The target was the GxxExxY protein from Microbacteriaceae.

Target sequence: MVATESPLEGPLDDVVDRVLLERTLAPTFAHQATDVLRMSIRREAAMVLRLTQHLESLGHEVVRNRITPAGSAFSLYTDVFDASESVLYEAKSVADRASSRLAVGQLLDYKRYMSDNVRLSAYLPGRPSGDLPRLFDSTGIGLSYEEGRAISLAFER

Starting minibinder: SIPEEIMMTFKLVSKGQKNWTEEEAKKVVRNFLEVVLMTGDKDFLLQFKAEVKSLGYEEFLNN

This is the structural model for those sequences.
């Protein structure tokens, strides 16, 4: 089926089309709101604390990794590493495509420096909608999230 | 983590730097510096300062 359209639903199968190159729109400079970043910092810190407390209530050892690549003057810091289960969690304050993509990229980057047995999971403030759960399925990266007071953890072996 | 998101956002915003006035450049650098300081991540702060220097705006990191 090349393209199946319904007013209220998408196609039955994924569709990839070729379209004309987009006419250039000048990037809107200075429209990235630092206020959004400030709020994201606060939200993520709270999420990290809740996940840490949850894992510690299960008796797990929870740490943060510092990764200093060879030749680098700078270190990378992970969010939450469950040392008891060898699971690295990357927290994001929004459950959208951009955050999901960034979490995947960050986790794969960090994984290069860690033991082969380390499992990876995103940690989101809700189950992402649409096609995004399939992103995590396709990468083998777990999809963990909060819903209200409940925490759902998933990671792939 | 938030540092990667901050740096990516800063780099996207700075793509337009060639069209900035000096005042615009200072405002952008100062606003992002404040956000970076909120993280409390000293290594990230040094990384951010190096990025600002590479753009030619090191003078806006002070005061």
């Amino acid at each position: 089926m090349v393209a199946t359209e319904s007013p209220l639903e998408g196609p039955l199968d994924d569709v990839v089309d070729r379209v004309l190159l987009e006419r250039t729109l000048a990037p809107t400079f200075a429209h990235q709101a630092t206020d959004v970043l400030r709020m994201s910092i606060r939200r993520e810190a709270a999420m990290v604390l809740r996940l840490t407390q949850h894992l510690e209530s299960l008796g797990h050892e929870v740490v943060r990794n510092r990764i200093t690549p060879a030749g680098s003057a700078f270190s990378l810091y992970t969010d939450v590493f469950d040392a008891s289960e060898s699971v690295l969690y990357e927290a994001k304050s929004v459950a959208d495509r951009a955050s999901s993509r960034l979490a995947v990229g960050q986790l794969l980057d960090y994984k290069r420096y860690m033991s082969d047995n380390v499992r990876l999971s995103a940690y989101l403030p809700g189950r992402p909608s649409g096609d995004l759960p399939r992103l995590f399925d396709s990468t083998g990266i777990g999809l963990s999230y909060e819903e209200g007071r409940a925490i759902s953890l998933a990671f792939e072996r | 983590s938030i540092p990667e998101e901050i740096m990516m956002t800063f780099k996207l915003v700075s793509k337009g730097q060639k069209n900035w006035t000096e005042e615009e450049a200072k405002k952008v650098v100062r606003n992002f510096l404040e956000v970076v300081l909120m993280t409390g991540d000293k290594d990230f702060l040094l990384q951010f300062k190096a990025e600002v220097k590479s753009l030619g705006y090191e003078e806006f990191l002070n005061n």

All structures and effects were computed rather than measured, by comparing predicted interfaces.

Trial 1 was I2L+E34K. Binder Ile2 had rested against target Ser40, Ile41 and Glu44, and binder Glu34 had formed a salt bridge with target Arg38. The pair was expected to reduce affinity, so the starting sequence remained the working design. The variant could not be placed reliably, perhaps because lysine would repel Arg38.

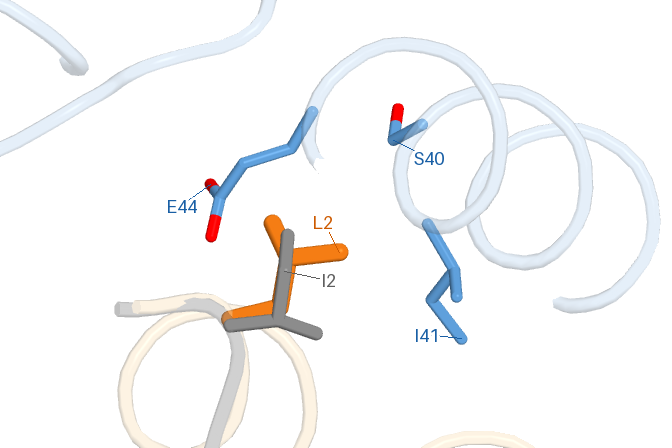
I2L beside target Ser40, Ile41 and Glu44, with the old side chain gray, the new orange and target residues blue. Dashes in these pictures mark polar contacts in a single prediction; the description keeps to bonds found in a majority of the models.

Trial 2 made P3I+Q47E. Binder Pro3 had lacked a steady partner, while Gln47 had touched target Phe74. Expected to enhance affinity, both replacements were kept. Ile3 lay against target Tyr77, and Glu47 added a salt bridge to target Arg66 and hydrogen bonds to Ser75 and Tyr77. Either could have tightened the hold on this target loop.

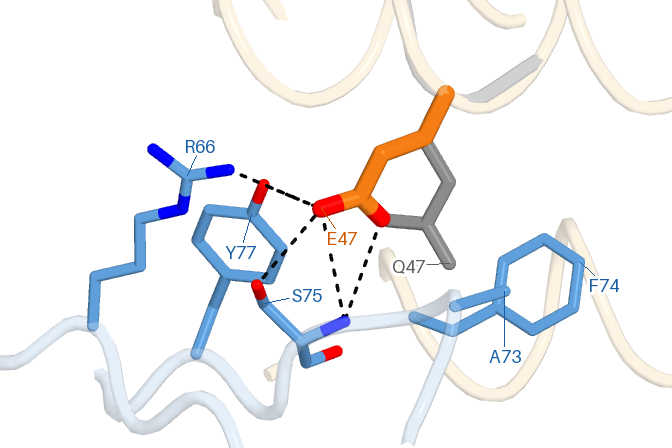
Q47E near target Arg66, Phe74, Ser75 and Tyr77, with the old binder overlaid on the new pose.

Trial 3, I3A+F32W, changed the binder residues touching target Tyr77 and Thr34, respectively. It was expected to reduce affinity and was dropped. Ala3 still met Tyr77 and Trp32 also reached target Leu37, but binder Val35 lost Leu37 and binder Ser1 lost its hydrogen bond to target Gln106. The larger ring may have displaced its neighbours.

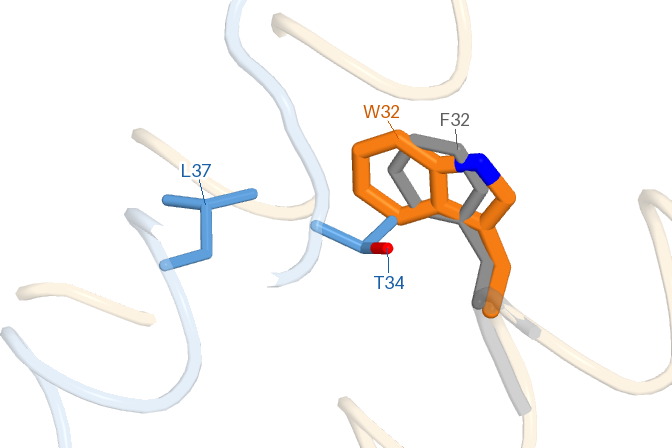
F32W beside target Thr34 and Leu37.

Trial 4 combined E4H+I6Y+M38L+D43V. Binder Glu4 had hydrogen-bonded to target Tyr77, Gln106 and Tyr110, binder Ile6 and Met38 had both touched target Ile41, and binder Asp43 had paired with target Arg66. The set was expected to reduce affinity greatly and was discarded. No dependable binding mode emerged, possibly reflecting lost polar bonds and crowding by tyrosine.

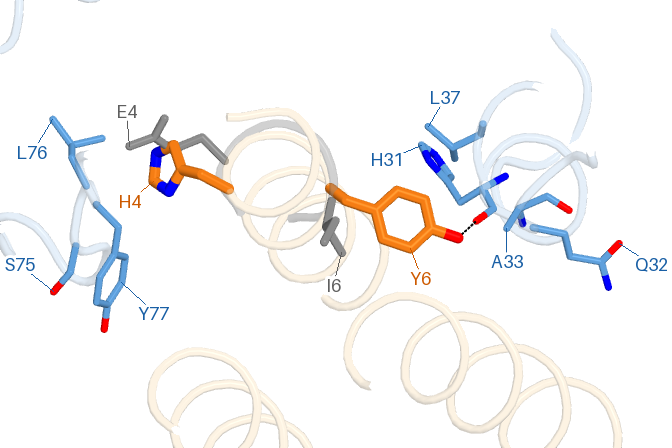
E4H+I6Y near target Ala33, Leu37, Leu76 and Tyr77.

Trial 5 introduced E4W+K11A+N31L+E47I. Binder Glu4 and Glu47 had hydrogen-bonded to the target's Tyr77 loop, binder Lys11 had touched target Phe74, and binder Asn31 had bonded to target Arg38. A large reduction in affinity was expected, and the working design stood. Placement was uncertain, plausibly because nonpolar side chains could not maintain those bonds.

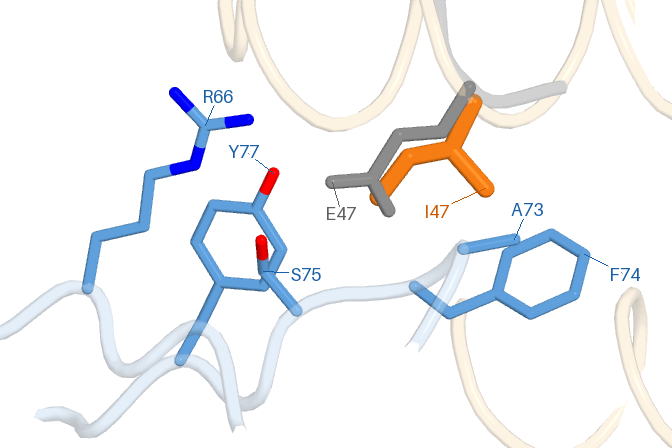
E47I overlaid on the earlier pose, near target Arg66, Ser75 and Tyr77.

Trial 6 tested F32S+M38Y. In the binder's second helix, Phe32 had contacted target Thr34, and Met38 had lain against target Arg38, Ile41 and Arg42. The pair, expected to reduce affinity sharply, was rejected. The complex was poorly defined. Serine may have left a cavity, or rigid tyrosine may have fitted less well than flexible methionine.

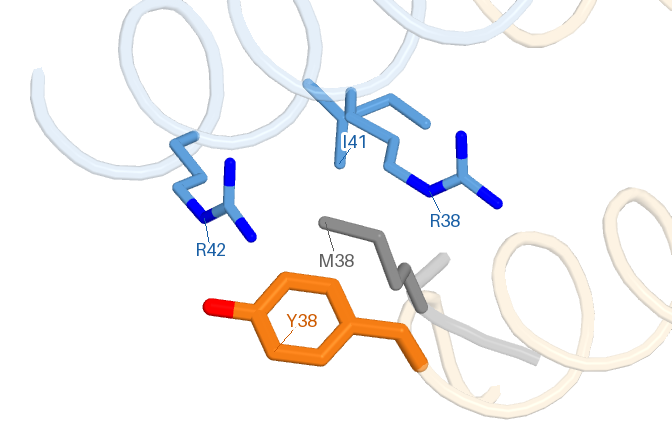
M38Y overlaid on the earlier pose, beside target Arg38, Ile41 and Arg42.

Trial 7 combined K11M+N19K+D43E+E51Y. In the binder, Lys11 and Glu51 had touched target Phe74, Asn19 had no steady contact, and Asp43 had paired with target Arg66. The set was expected to enhance affinity and entered the working design. Met11 and Tyr51 both met Phe74, Lys19 stayed free, and Glu43 touched Arg66 without the salt bridge. More hydrophobic surroundings may have suited the Phe74 ring, although no replacement was isolated.

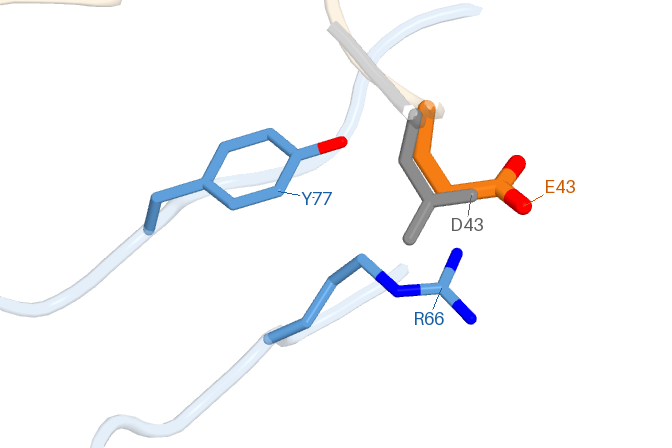
D43E beside target Arg66 and Tyr77.

Trial 8 was E4D+T9I. Binder Glu4 had bonded to target Gln106, Tyr110 and the Tyr77 backbone, while binder Thr9 had touched target Leu37. Reduced affinity was expected, so neither was kept. Ile9 retained Leu37, but Asp4 missed Gln106, probably because aspartate is one carbon shorter.

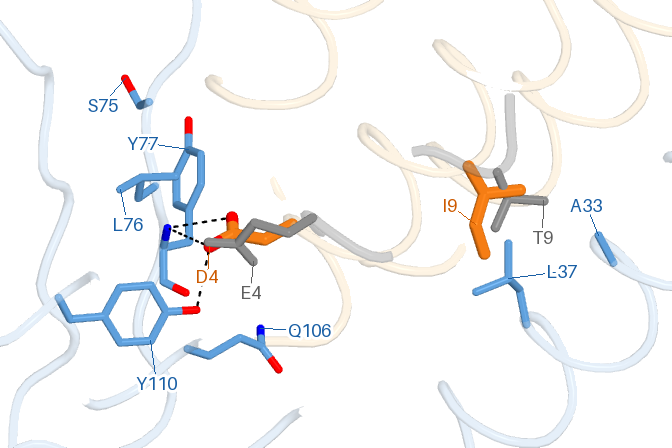
E4D+T9I near target Leu37, Tyr77, Gln106 and Tyr110.

Trial 9 made V35I+D41S. Binder Val35 had sat among target Thr34, Leu37 and Arg38, and binder Asp41 had formed a salt bridge with target Arg64. The pair was expected to reduce affinity and was set aside. Ile35 lost Leu37, and Ser41 only grazed Arg64, suggesting costs in both fit and charge pairing.

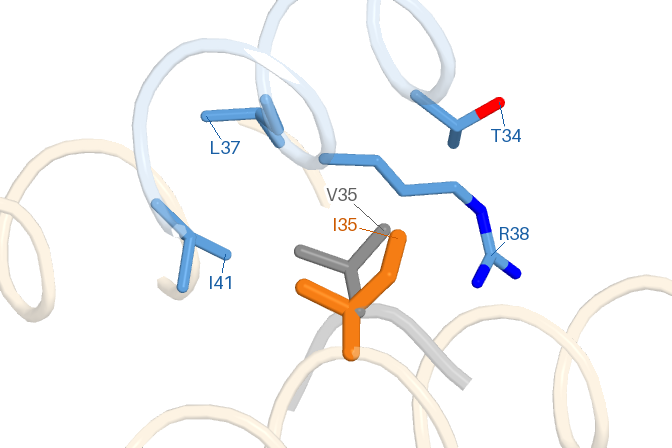
V35I among target Thr34, Leu37, Arg38 and Ile41.

Trial 10, E4D+V28T, altered binder Glu4, with its bonds to target Tyr77, Gln106 and Tyr110, and binder Val28, which had touched target Ala30. It was expected to reduce affinity greatly and was dropped. Asp4 again missed Gln106, Thr28 hardly reached Ala30, and binder Ser1 lost backbone bonds to Tyr77 and Gln106. A polar group at a hydrophobic contact may have compounded the effect of the shorter acid.

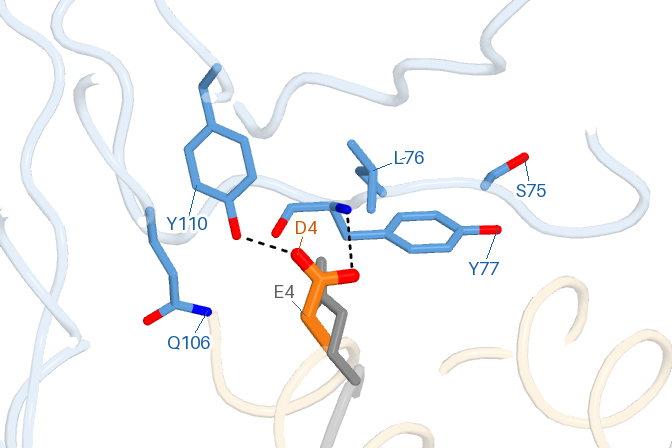
E4D near target Leu76, Tyr77, Gln106 and Tyr110.

Trial 11 tested E4D+E5R+V28I+E43K. Binder Glu4 had bonded as before, binder Glu5 had paired with target Lys92, and binder Val28 and Glu43 had touched target Ala30 and Arg66, respectively. Expected to reduce affinity, the set was not adopted. Ile28 kept Ala30, but Asp4 lacked the bond to target Gln106, Arg5 traded the salt bridge for a hydrogen bond to target Ser40, and Lys43 sat near Arg66. Positive charges probably suited these basic partners poorly.

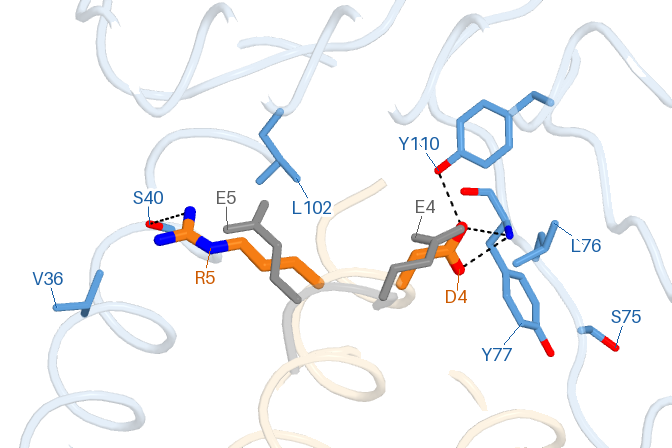
E4D+E5R near target Ser40, Tyr77, Leu102 and Tyr110.

Trial 12 was V13F+E43D. Binder Val13 had touched target Ala30, and binder Glu43 had leaned on target Arg66. Enhanced affinity was expected, and both were carried forward. Phe13 spread across target Leu25, Ala26, Pro27, Phe29, Ala30 and Ala33, neighbouring binder Leu12 engaged Leu25, and Asp43 restored the salt bridge. Covering this hydrophobic patch likely helped, though its share could not be separated from the charge pair's.

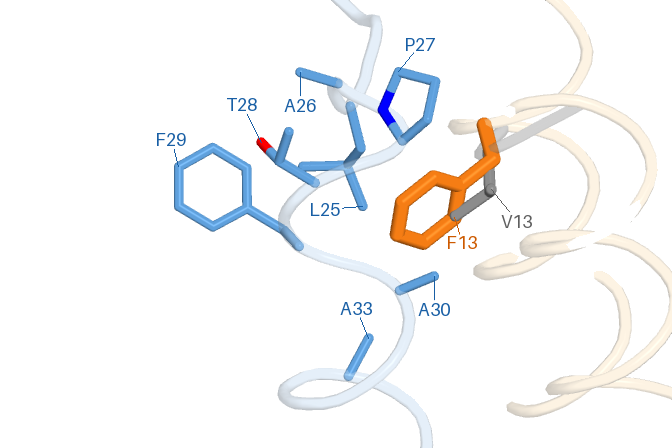
V13F beside target Leu25, Pro27, Phe29, Ala30 and Ala33.

Trial 13 introduced E4G+F13H. Binder Glu4 had bonded to target Gln106 and Tyr110, and binder Phe13 had covered the patch around target Phe29. The pair was expected to reduce affinity severely and was discarded. No reliable arrangement was found, perhaps because glycine has no side chain for those bonds and histidine is too polar for the patch.

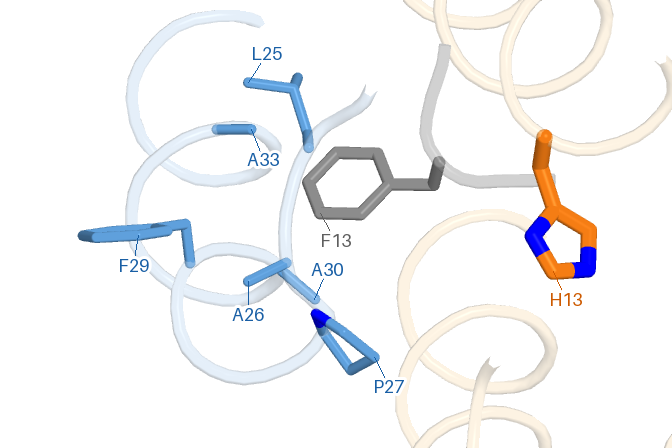
F13H overlaid on the earlier pose, near target Leu25, Phe29 and Ala30.

Trial 14 made E4A+D41S. Binder Glu4 had contacted target Leu76, Gln106 and Tyr110, and binder Asp41 had paired with target Arg64. These replacements were expected to reduce affinity, leaving the working design unchanged. Ala4 merely brushed Gln106, as Ser41 did Arg64. A new hydrogen bond from binder Ser1 to Arg64 apparently did not make up for the missing acids.

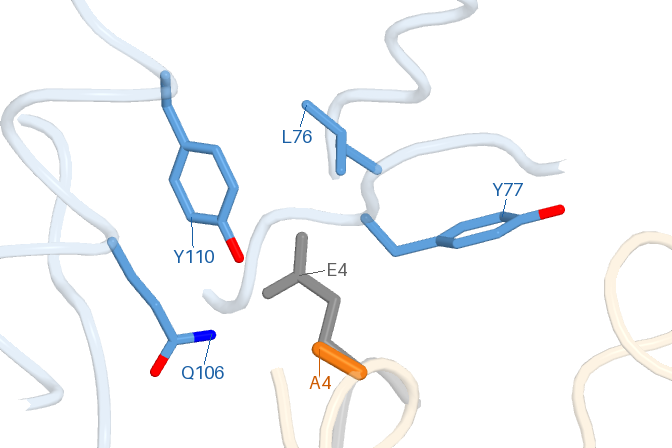
E4A near target Leu76, Tyr77, Gln106 and Tyr110.

Trial 15 combined T9D+F13M+K15L+V28A. Binder Thr9, Phe13 and Val28 had met target Leu37, the Phe29 patch and Pro27, respectively, while binder Lys15 had skimmed target Arg23 and Thr24. A large reduction in affinity was expected, and none was retained. The binder's position was unresolved. Charge beside Leu37 and diminished hydrophobic cover were plausible causes.

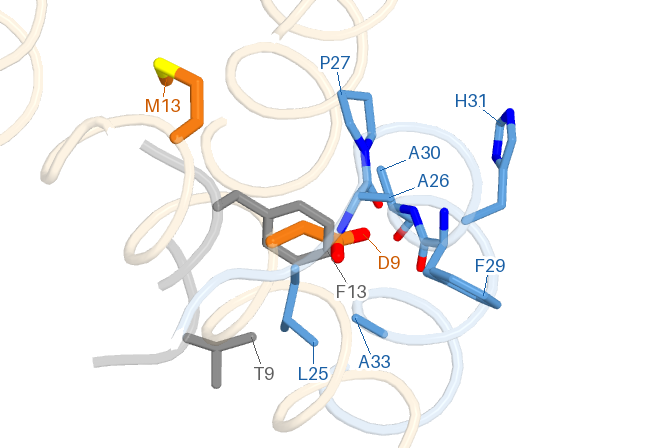
F13M+T9D overlaid on the earlier pose, near target Leu25, Phe29 and Ala33.

Trial 16 tested G16S+Q17F. Binder Gly16 had grazed target Thr24, and binder Gln17 had no lasting partner. The pair was expected to enhance affinity and joined the working design. Ser16 hydrogen-bonded to the backbone of target Leu25, and binder Lys19 reached Thr24. That bond may have helped secure the end of the first helix; the contacts offered no role for Phe17.

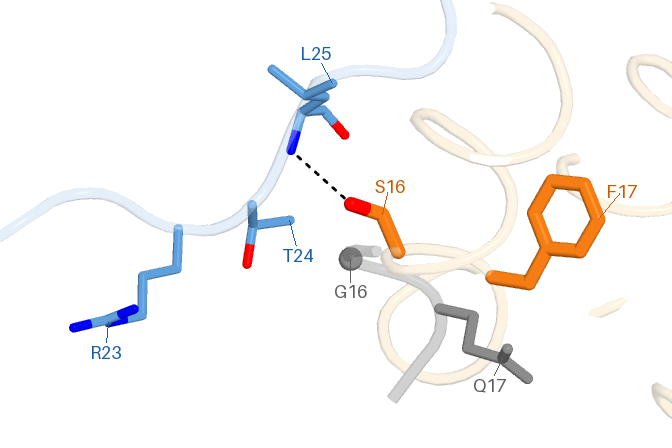
G16S+Q17F near target Arg23, Thr24 and Leu25.

Trial 17 was E34D+E47Y. Binder Glu34 had paired with target Arg38, while binder Glu47 had touched target Phe74 and bonded to Ser75 and Tyr77. Expected to reduce affinity, both were dropped. Asp34 preserved the salt bridge, but Tyr47 kept only Phe74, making the lost hydrogen bonds the likelier cause.

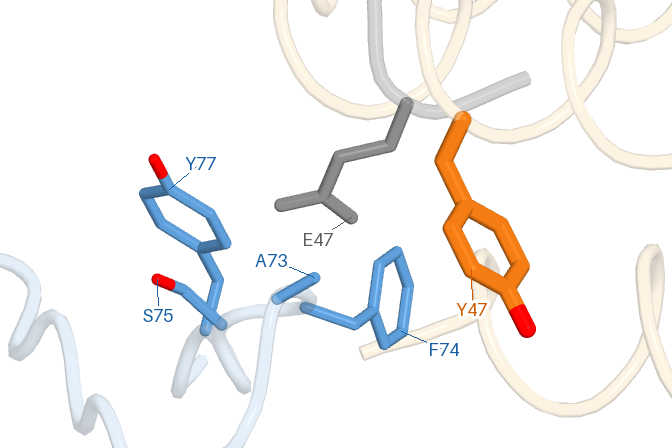
E47Y beside target Phe74, Ser75 and Tyr77.

Trial 18 introduced F13W+N31D+F32H+E34Q. Binder Phe13 had covered the hydrophobic patch, while binder Asn31, Phe32 and Glu34 had between them held target His31, Thr34 and Arg38. The set was expected to reduce affinity greatly and was rejected. Trp13 lost target Ala33, Asp31 hydrogen-bonded only to His31, His32 made scant contact, and Gln34 replaced the Arg38 salt bridge with a hydrogen bond. These losses along one target helix probably added up.

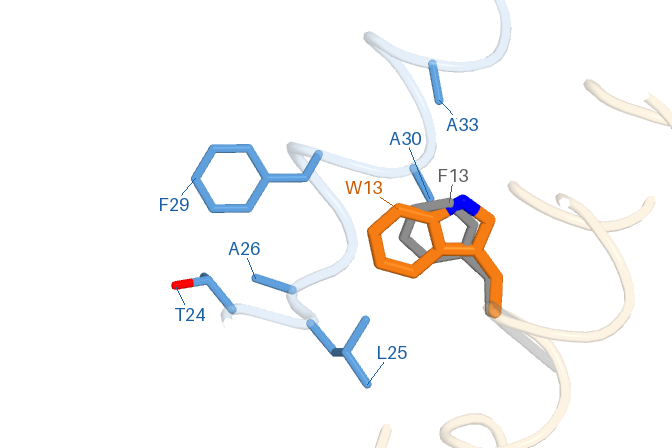
F13W near target Leu25, Phe29, Ala30 and Ala33.

The best design was the one from trial 16, carrying P3I+K11M+V13F+G16S+Q17F+N19K+Q47E+E51Y. Its interface was confidently predicted, and together the replacements were expected to enhance affinity greatly over the start.

Final sequence: SIIEEIMMTFMLFSKSFKKWTEEEAKKVVRNFLEVVLMTGDKDFLLEFKAYVKSLGYEEFLNN

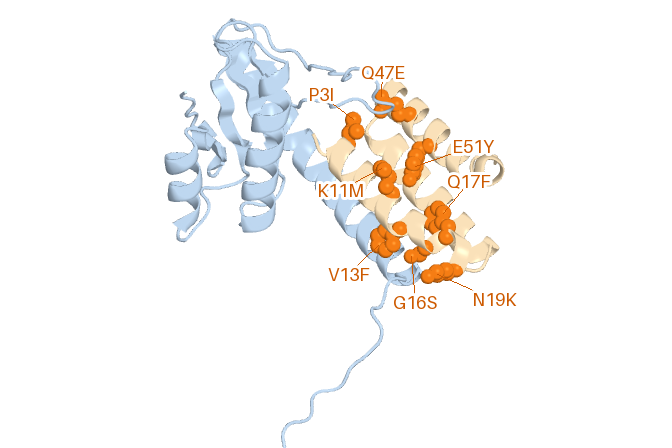
The final complex, with the target pale blue, the binder pale orange and side chains changed from the start as orange spheres.

Although replacements always came in groups, the predictions favored a consistent pattern. On the polar side, they preferred binder Glu4, long enough to reach both target Gln106 and Tyr110, and binder Glu47 bonding to target Ser75 and Tyr77. Acids at binder positions 5, 34, 41 and 43 matched target Lys92, Arg38, Arg64 and Arg66, respectively, and binder Ser16 and Asn31 supplied further hydrogen bonds.

For packing, they favored binder Phe13 on the patch around target Phe29, binder Ile3 on target Tyr77 and binder Tyr51 on target Phe74. Hydrophobic binder residues Ile2, Ile6, Val28, Phe32, Val35 and Met38 lined the target helix from Ala30 to Arg42. The predictions argued against shortening binder Glu4, neutralizing or reversing the interface acids, putting polar side chains at positions 13, 28 or 32, and adding bulk against that helix at 6, 32, 35 or 38.